Scientist: How does a nanobody grip a site where hydrophobic and aromatic side chains on strands lie beside loops rich in charge? That is the problem posed by the YcgL domain-containing protein M911_01360, from Gammaproteobacteria.

The target sequence is: MQCYVYRSSRRQDTYVYLPAKDDFSNIPQALLNVFGTPEFALEFVLSPDRRLAREDPSQVLANLKNQGFHLQMPPENDRPA

The starting nanobody is: QVQLQESGGGTVQPGGSLKLSCSAAPELFRRLKTMGWFRQAPGQEREFVAGIVELTGDTYYADSVKGRFTISRDNAMNAVYLQMNSVKAEDTAVYYCAAGRHPSGSRSLSSFDYWGQGTQVTVSS

A model of the two together, with the target as the first chain:
């Protein structure tokens, strides 16, 4: 499944994954307001076998299917104090 | 203060192999989401060689090195490597380690916030 990753302009180490490039229509507006202007980072092919640095690939696939996006928050060690 | 340190440069014969290393302090390395190598020969523009994205593990190569060079990232060693195989005279250049705080598939210089001082690779018979 082709996946498109966008970086938050307002939040450190915060990303959203999309199943279609530039299709933010499924993201709640309140979330977009906090996220800021999405900045395209990269595209890649996601499968259940694909290892990601921090996310569970099966959960990402499920979120893309069921809600049209997946939100990745920063890890606790990297969050601003 | 030097934030990225290259090592492993030197002289190698055509067809030979060389491994370059780039390291950073652990606190910085954990924040580096894209790392890569660029090179510059005398009188030439700095060109992209290879890159690796931490978030997905994806790697990128310039066409001129594809199949001969391999980039890798070792989080335990806080280092990125460039394995150079089957080297050619045209690989002679200063090799620069580069890193960015954001994941990016871009090969552009502007995607990299941190740079090493460079290490010379010379391919000579």
């Amino acid at each position: 499944m082709q996946c498109y990753v966008y970086r938050s302009s307002r939040r450190q180490d915060t990303y959203v994954y999309l199943p279609a490039k530039d299709d933010f229509s499924n993201i709640p507006q309140a979330l977009l307001n906090v996220f800021g202007t999405p900045e395209f980072a990269l595209e890649f092919v996601l499968s259940p076998d694909r290892r990601l640095a921090r996310e569970d690939p099966s959960q990402v696939l499920a979120n893309l299917k069921n809600q049209g996006f997946h939100l990745q928050m920063p890890p606790e060690n990297d969050r601003p104090a | 203060q030097v934030q990225l340190q290259e090592s492993g440069g030197g002289t190698v014969q055509p067809g030979g192999s060389l491994k370059l290393s780039c390291s950073a302090a652990p606190e910085l390395f954990r924040r580096l989401k894209t790392m890569g190598w660029f090179r510059q020969a005398p009188g030439q523009e700095r060109e992209f060689v290879a890159g690796i994205v931490e978030l997905t593990g994806d790697t990128y190569y310039a066409d001129s090195v594809k199949g001969r060079f391999t980039i890798s990232r070792d989080n335990a060693m806080n280092a990125v490597y460039l394995q150079m195989n089957s080297v050619k005279a045209e690989d002679t250049a200063v090799y620069y380690c580069a890193a960015g705080r954001h994941p990016s598939g871009s090969r552009s210089l502007s995607s990299f916030d941190y740079w090493g001082q460079g290490t010379q690779v010379t391919v000579s018979s």

Colleague: The structures and binding effects we discuss are all model predictions, and experiments could show otherwise. Numbering runs sequentially along each chain, without an antibody scheme. Initially, the binder's CDR2 loop lies against target Leu42, Phe44 and the loop around Arg50, while CDR3 meets Arg7, Tyr15 and Ala41. Each candidate is made from the incumbent, the best design so far, and compared with it.

Scientist: What does His102→Asn do in the binder's CDR3?

Colleague: It is predicted to weaken binding. Histidine rests against target Arg7, whereas the asparagine variant cannot be placed reliably, so the cause is uncertain.

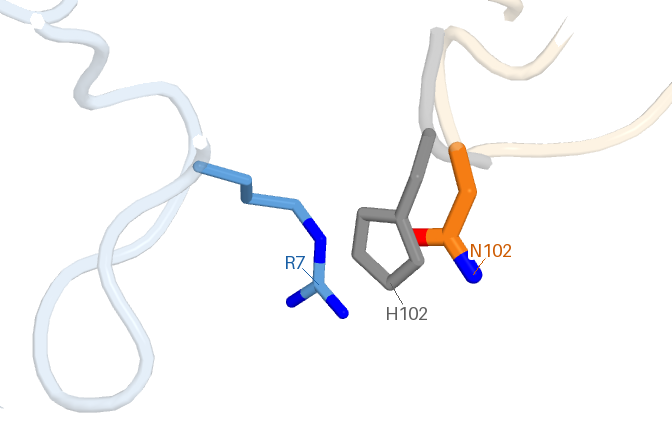
His102→Asn near target Arg7, with the old side chain in gray, the new one in orange and target residues in blue. The close-ups each come from a single predicted structure, whose polar contacts are dashed; the text counts only contacts that most of the models share.

Scientist: And Leu55→Met, in CDR2?

Colleague: The calculation favors it, making this the incumbent. Methionine keeps the main-chain hydrogen bond with target Ala53 and adds packing against Val5, Tyr15 and Tyr17. Its longer, flexible side chain probably reaches that patch more easily. Meanwhile, target Leu42 trades contact with binder Val53 and Thr56 for Pro103.

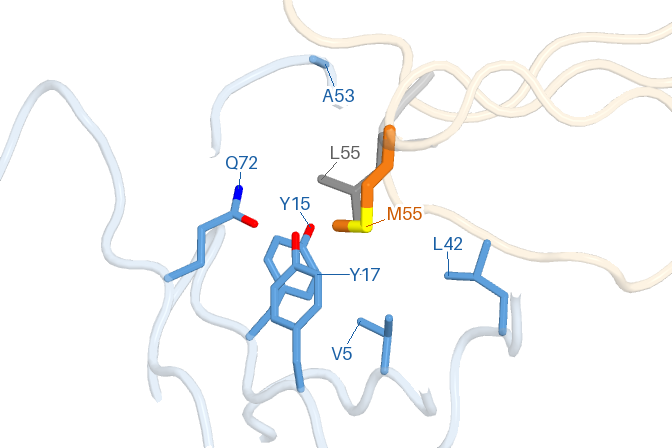
Leu55→Met with target Val5, Tyr15, Tyr17 and Ala53.

Scientist: What about His102→Pro together with Gly105→Thr, both in CDR3?

Colleague: The predicted effect is negative. In the incumbent, His102 leans on target Arg7, and Gly105 grazes target Ala41 and Leu42. The variant has no dependable binding geometry, and neither change can be blamed alone.

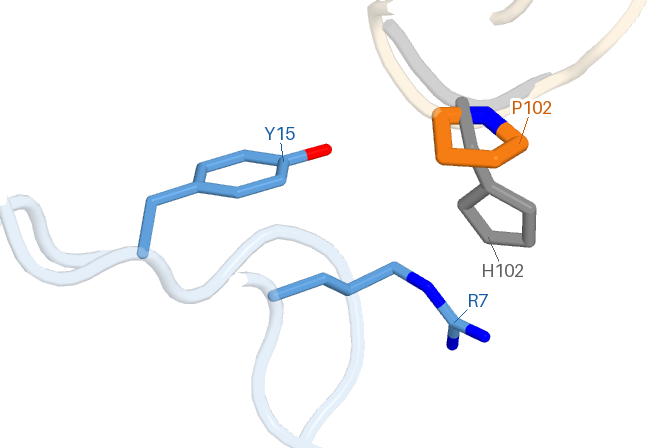
His102→Pro with target Arg7 and Tyr15.

Scientist: How about Gly57→Ile in CDR2 with Gly105→Tyr in CDR3?

Colleague: The pair is predicted to strengthen binding, and both carry forward. Where the glycines offer little contact, Ile57 lies against target Arg51, Leu52 and Ala53, and Tyr105 against target Leu42. Salt bridges also appear from binder Lys33 to target Asp13 and from binder Glu54 to target Arg54. Covering more surface plausibly helps, though the credit cannot be divided.

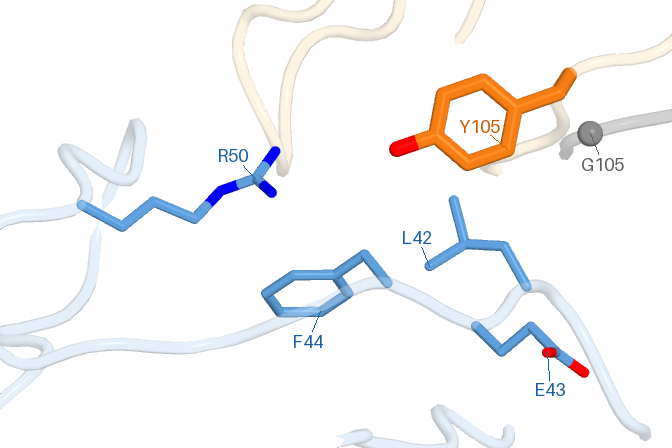
Gly105→Tyr with target Leu42, Glu43, Phe44 and Arg50.

Scientist: What follows from Lys33→Tyr in CDR1 plus Thr56→Phe in CDR2?

Colleague: They are strongly disfavored by the calculation. Lys33 pairs with target Asp13, despite sitting near the like-charged Arg54. Binder Thr56 touches target Phe44 and hydrogen-bonds through its backbone to Arg50. The variant's placement is unreliable, so a lost charge pair and crowding are only possibilities.

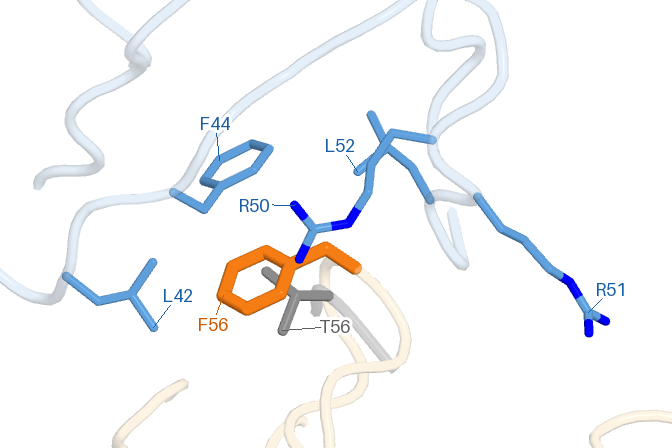
Thr56→Phe with target Leu42, Phe44, Arg50 and Leu52.

Scientist: How does His102→Asn fare in the present incumbent?

Colleague: It is predicted to weaken binding greatly. Histidine now both packs against and hydrogen-bonds to target Arg7, which the smaller asparagine hardly reaches. Binder Tyr105 also loses target Leu42. A new hydrogen bond from binder Ser104 to the backbone of target Ala41 apparently cannot compensate.

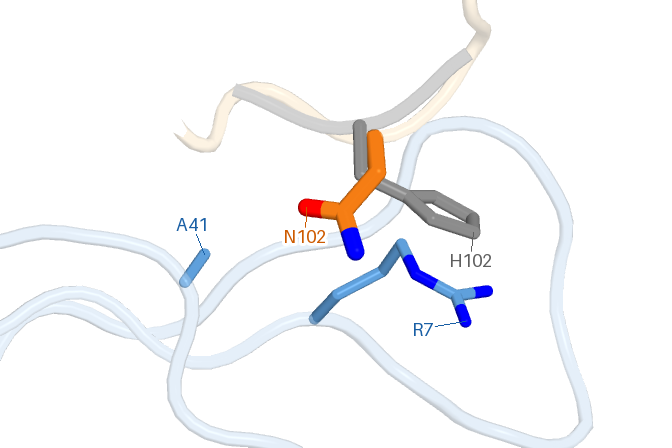
His102→Asn with target Arg7 and Ala41.

Scientist: What about Glu54→Lys in CDR2?

Colleague: The predicted effect is strongly negative. Glutamate touches target Ala53 and pairs with Arg54. Lysine could repel that arginine, but this is an inference without a trustworthy structure for the variant.

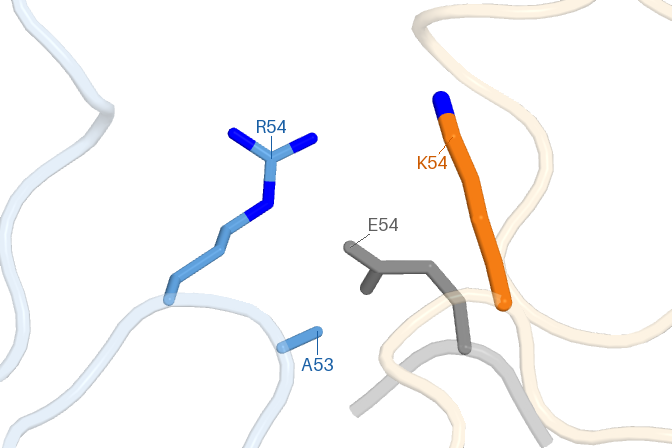
Glu54→Lys overlaid on the earlier design's pose, with target Ala53 and Arg54.

Scientist: And Glu54→Met?

Colleague: The calculation strongly disfavors it too, and leaves its placement unresolved. Neutral methionine cannot form the salt bridge with target Arg54, but would not repel it either, suggesting that losing glutamate is costly in itself.

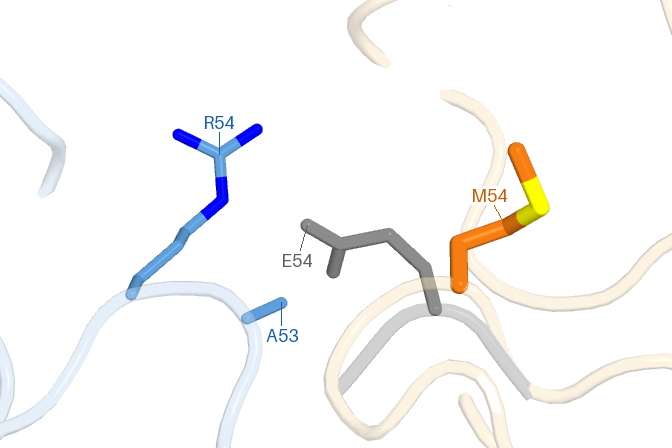
Glu54→Met overlaid on the earlier design's pose, with target Ala53 and Arg54.

Scientist: What does Thr56→Ala do?

Colleague: It is predicted to weaken binding sharply. Alanine may be too short to replace threonine against target Phe44. No reliable complex emerges, so the fate of the backbone bond to target Arg50 is unknown.

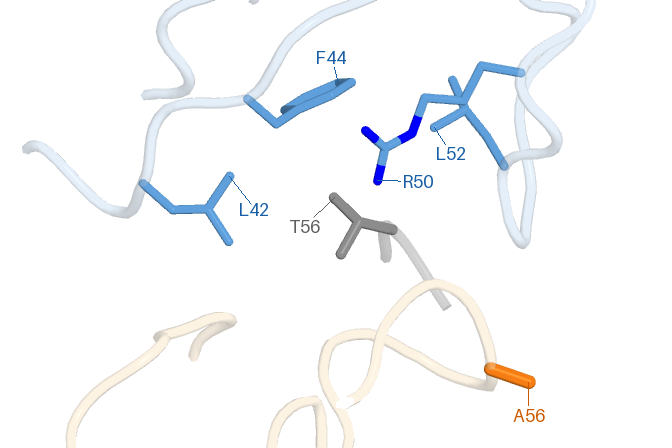
Thr56→Ala overlaid on the earlier design's pose, with target Leu42, Phe44, Arg50 and Leu52.

Scientist: What happens with Met55→Leu?

Colleague: This reversal has a large negative predicted effect. Leucine retains target Tyr15 and the main-chain bond with Ala53, but touches Tyr17 instead of Val5, and the binder shifts. That supports the idea that methionine's shape helps seat CDR2.

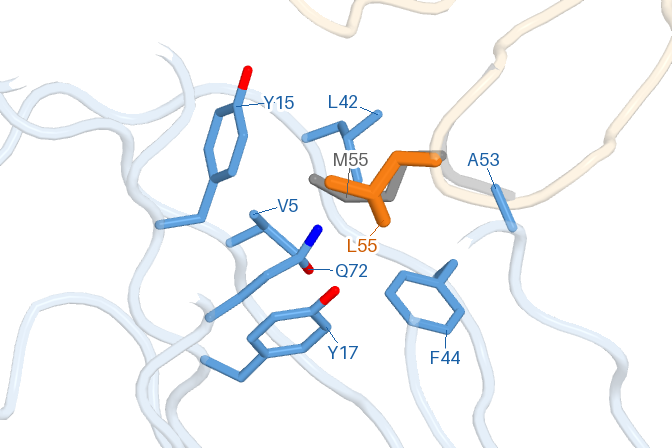
Met55→Leu with target Val5, Tyr15, Tyr17 and Ala53.

Scientist: And His102→Arg?

Colleague: It is heavily disfavored by the calculation. Histidine's packing and hydrogen bond with target Arg7 disappear, and the binder adopts a different orientation in which the new arginine has no lasting partner. Its length and charge may both be unsuitable beside Arg7.

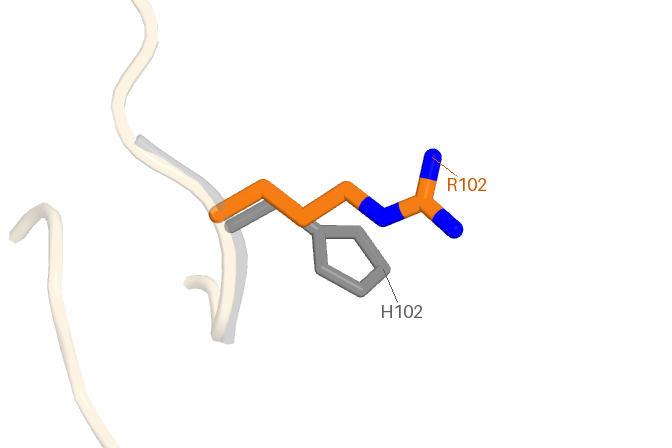
His102→Arg with the old binder overlaid on the new pose and no target residue near enough to draw.

Scientist: How does Ile57→Thr fare in CDR2?

Colleague: The predicted effect is about neutral, and Ile57 stays. Threonine keeps contact with target Ala53 but gives up Arg51 and Leu52, while binder Thr56 loses its backbone bond to target Arg50. Isoleucine's broader packing therefore seems dispensable here.

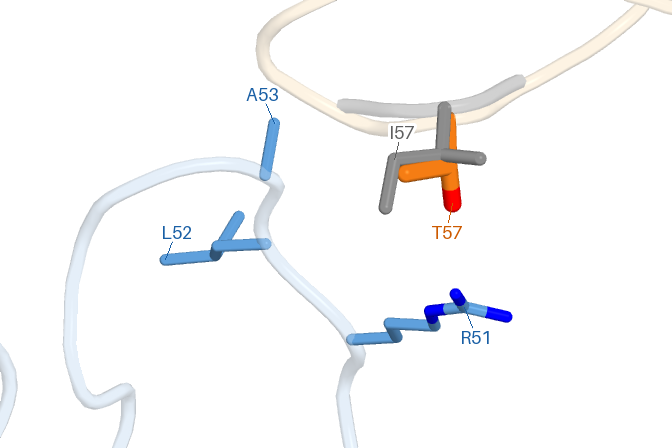
Ile57→Thr with target Arg51, Leu52 and Ala53.

Scientist: What about Thr56→Val?

Colleague: It is predicted to strengthen binding greatly, and gives the new incumbent. Valine keeps target Phe44 and the backbone bond to Arg50, and adds Leu52. Replacing a hydroxyl with a methyl preserves the branched shape and probably suits these nonpolar neighbors better. The gain comes although binder Lys33, Glu54 and Asp58 lose their salt bridges to target Asp13, Arg54 and Arg50, respectively.

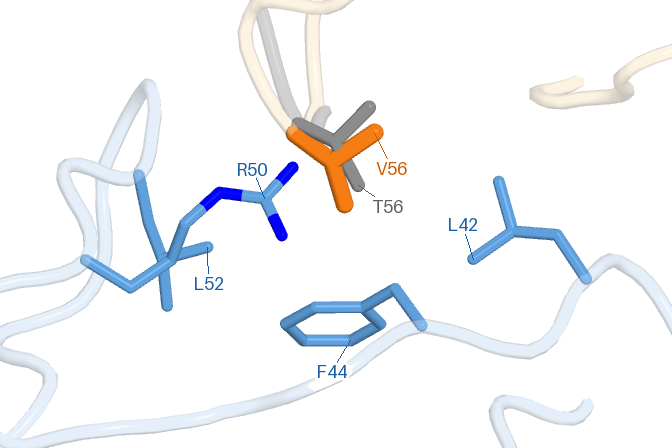
Thr56→Val with target Leu42, Phe44, Arg50 and Leu52.

Scientist: And Asp58→Ser in CDR2 combined with Pro103→Glu in CDR3?

Colleague: The calculation strongly disfavors the combination. Serine, like aspartate, only brushes target Arg50. Glutamate keeps proline's contact with target Tyr15 and bonds through its backbone to Arg7. Binder Lys33 regains target Asp13, and binder Tyr105 bonds to the backbone of target Glu43. These gains do not explain the result. Losing proline's rigidity might matter, but neither change is isolated.

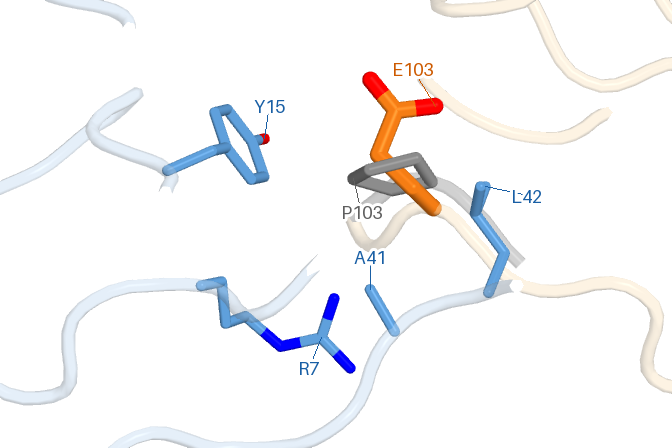
Pro103→Glu with target Arg7, Tyr15, Ala41 and Leu42.

Scientist: What does Glu54→Leu do?

Colleague: Its predicted effect is strongly negative. Packing against target Ala53 dwindles, although binder Lys33 gains target Asp13 and binder Pro103 gains target Leu42. This incumbent has no Glu54 salt bridge, so that bridge alone cannot explain the preference for glutamate. Its fit or longer-range attraction may contribute.

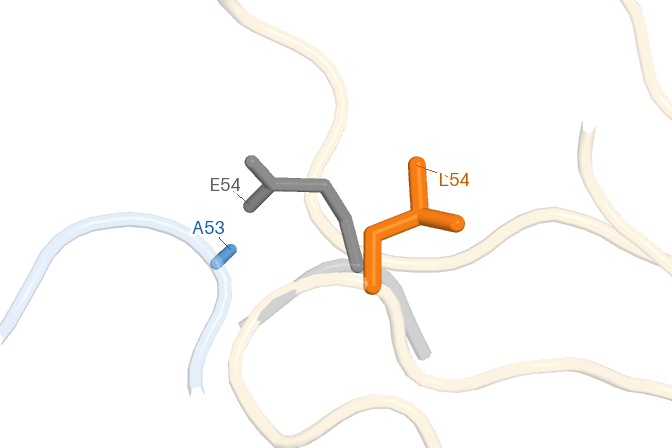
Glu54→Leu with target Ala53.

Scientist: How about Met55→His?

Colleague: Binding is predicted to weaken greatly. Histidine keeps target Tyr15 and the Ala53 backbone bond, and adds hydrogen bonds to Tyr17 and Gln72, but loses Val5. Binder Asp58 also pairs with target Arg50, and binder Pro103 meets target Leu42. Burying a polar ring may cost more than the new bonds repay.

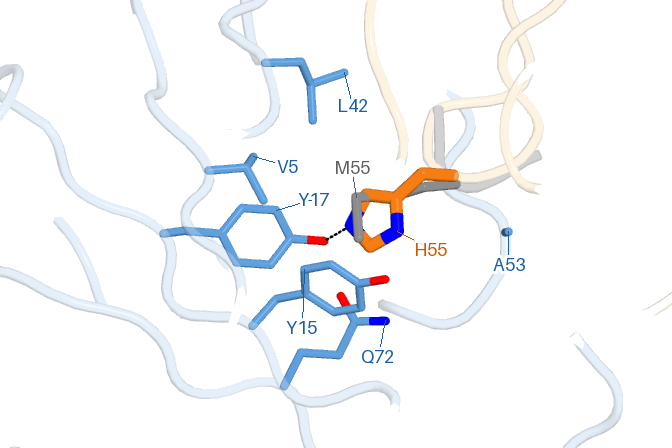
Met55→His with target Val5, Tyr15, Tyr17 and Gln72.

Scientist: And Arg30→Ala, in CDR1?

Colleague: Predicted binding is essentially unchanged, so Arg30 remains. Its salt bridge with target Asp78 gives way to alanine packing against target Pro80. The contacts may offset each other, or neither may matter much.

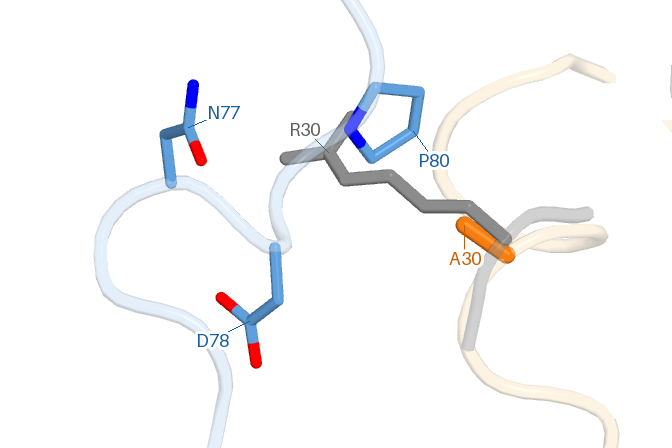
Arg30→Ala with target Asn77, Asp78 and Pro80.

Scientist: What happens with His102→Lys?

Colleague: It is disfavored by the calculation. Lysine still lies against target Arg7, but loses the hydrogen bond and brings a positive charge close to it. Contact alone seems insufficient there.

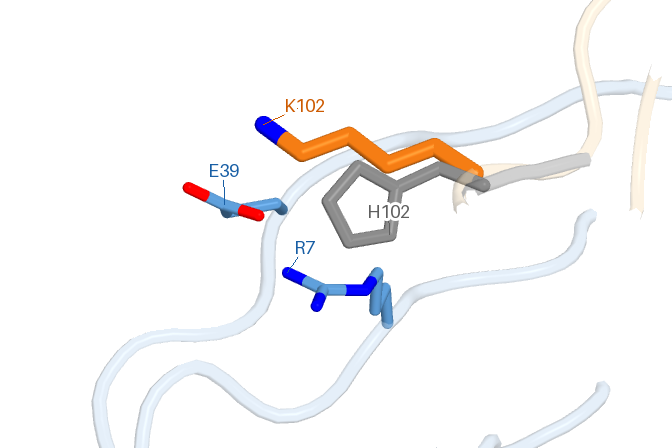
His102→Lys with target Arg7 and Glu39.

Scientist: What about Tyr105→Asn in CDR3?

Colleague: The predicted effect is large and negative. Asparagine exchanges the ring's packing against target Leu42 for a hydrogen bond to the backbone of target Glu43. This single change suggests that covering the leucine is worth more.

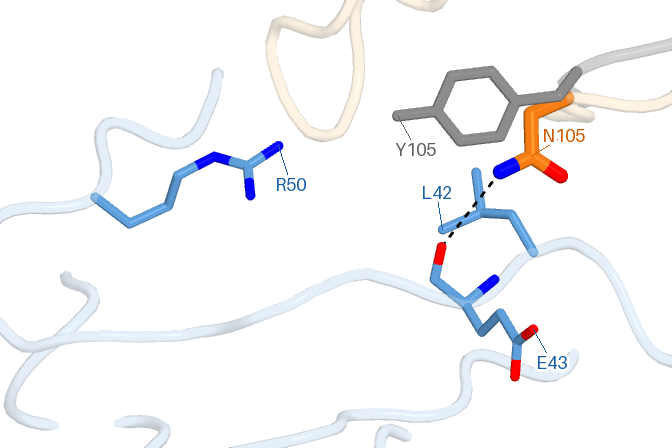
Tyr105→Asn with target Leu42, Glu43 and Arg50.

Scientist: Which design comes out best overall?

Colleague: The one carrying Leu55→Met, Thr56→Val, Gly57→Ile and Gly105→Tyr. The calculation strongly favors it over the start and models its interface with confidence.

Its sequence is: QVQLQESGGGTVQPGGSLKLSCSAAPELFRRLKTMGWFRQAPGQEREFVAGIVEMVIDTYYADSVKGRFTISRDNAMNAVYLQMNSVKAEDTAVYYCAAGRHPSYSRSLSSFDYWGQGTQVTVSS

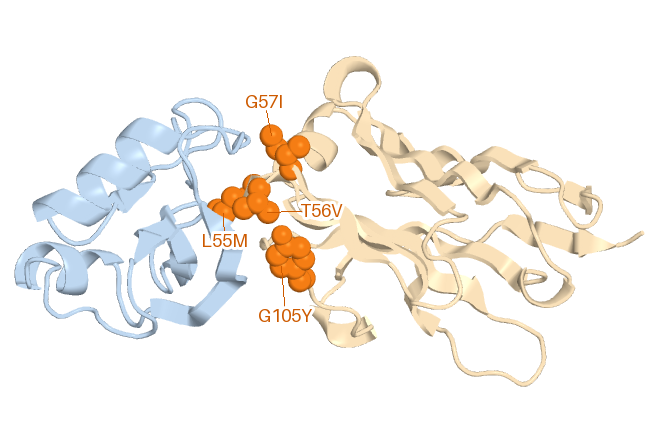
The whole final complex, with the target in pale blue, the binder in pale orange and side chains that differ from the start as orange spheres.

Scientist: So what does this target want from a binder?

Colleague: The predictions favor well-fitted nonpolar contacts supported by particular polar residues. In CDR2, that means flexible Met55 against target Val5 and Tyr15, and compact, branched Val56 against target Phe44 and Leu52, with their backbones bonding to target Ala53 and Arg50. Binder position 54 prefers glutamate to lysine, methionine or leucine. In CDR3, His102 supplies a hydrogen-bonding ring for target Arg7, and Tyr105 a broad face for target Leu42. Binder Pro103 meets target Tyr15, though its separate importance is unresolved, while binder positions 30 and 57 appear more tolerant.

The predictions argue against positive charge at binder positions 54 and 102, shrinking 56 to alanine, and trading the packing at 55 or 105 for extra hydrogen bonds.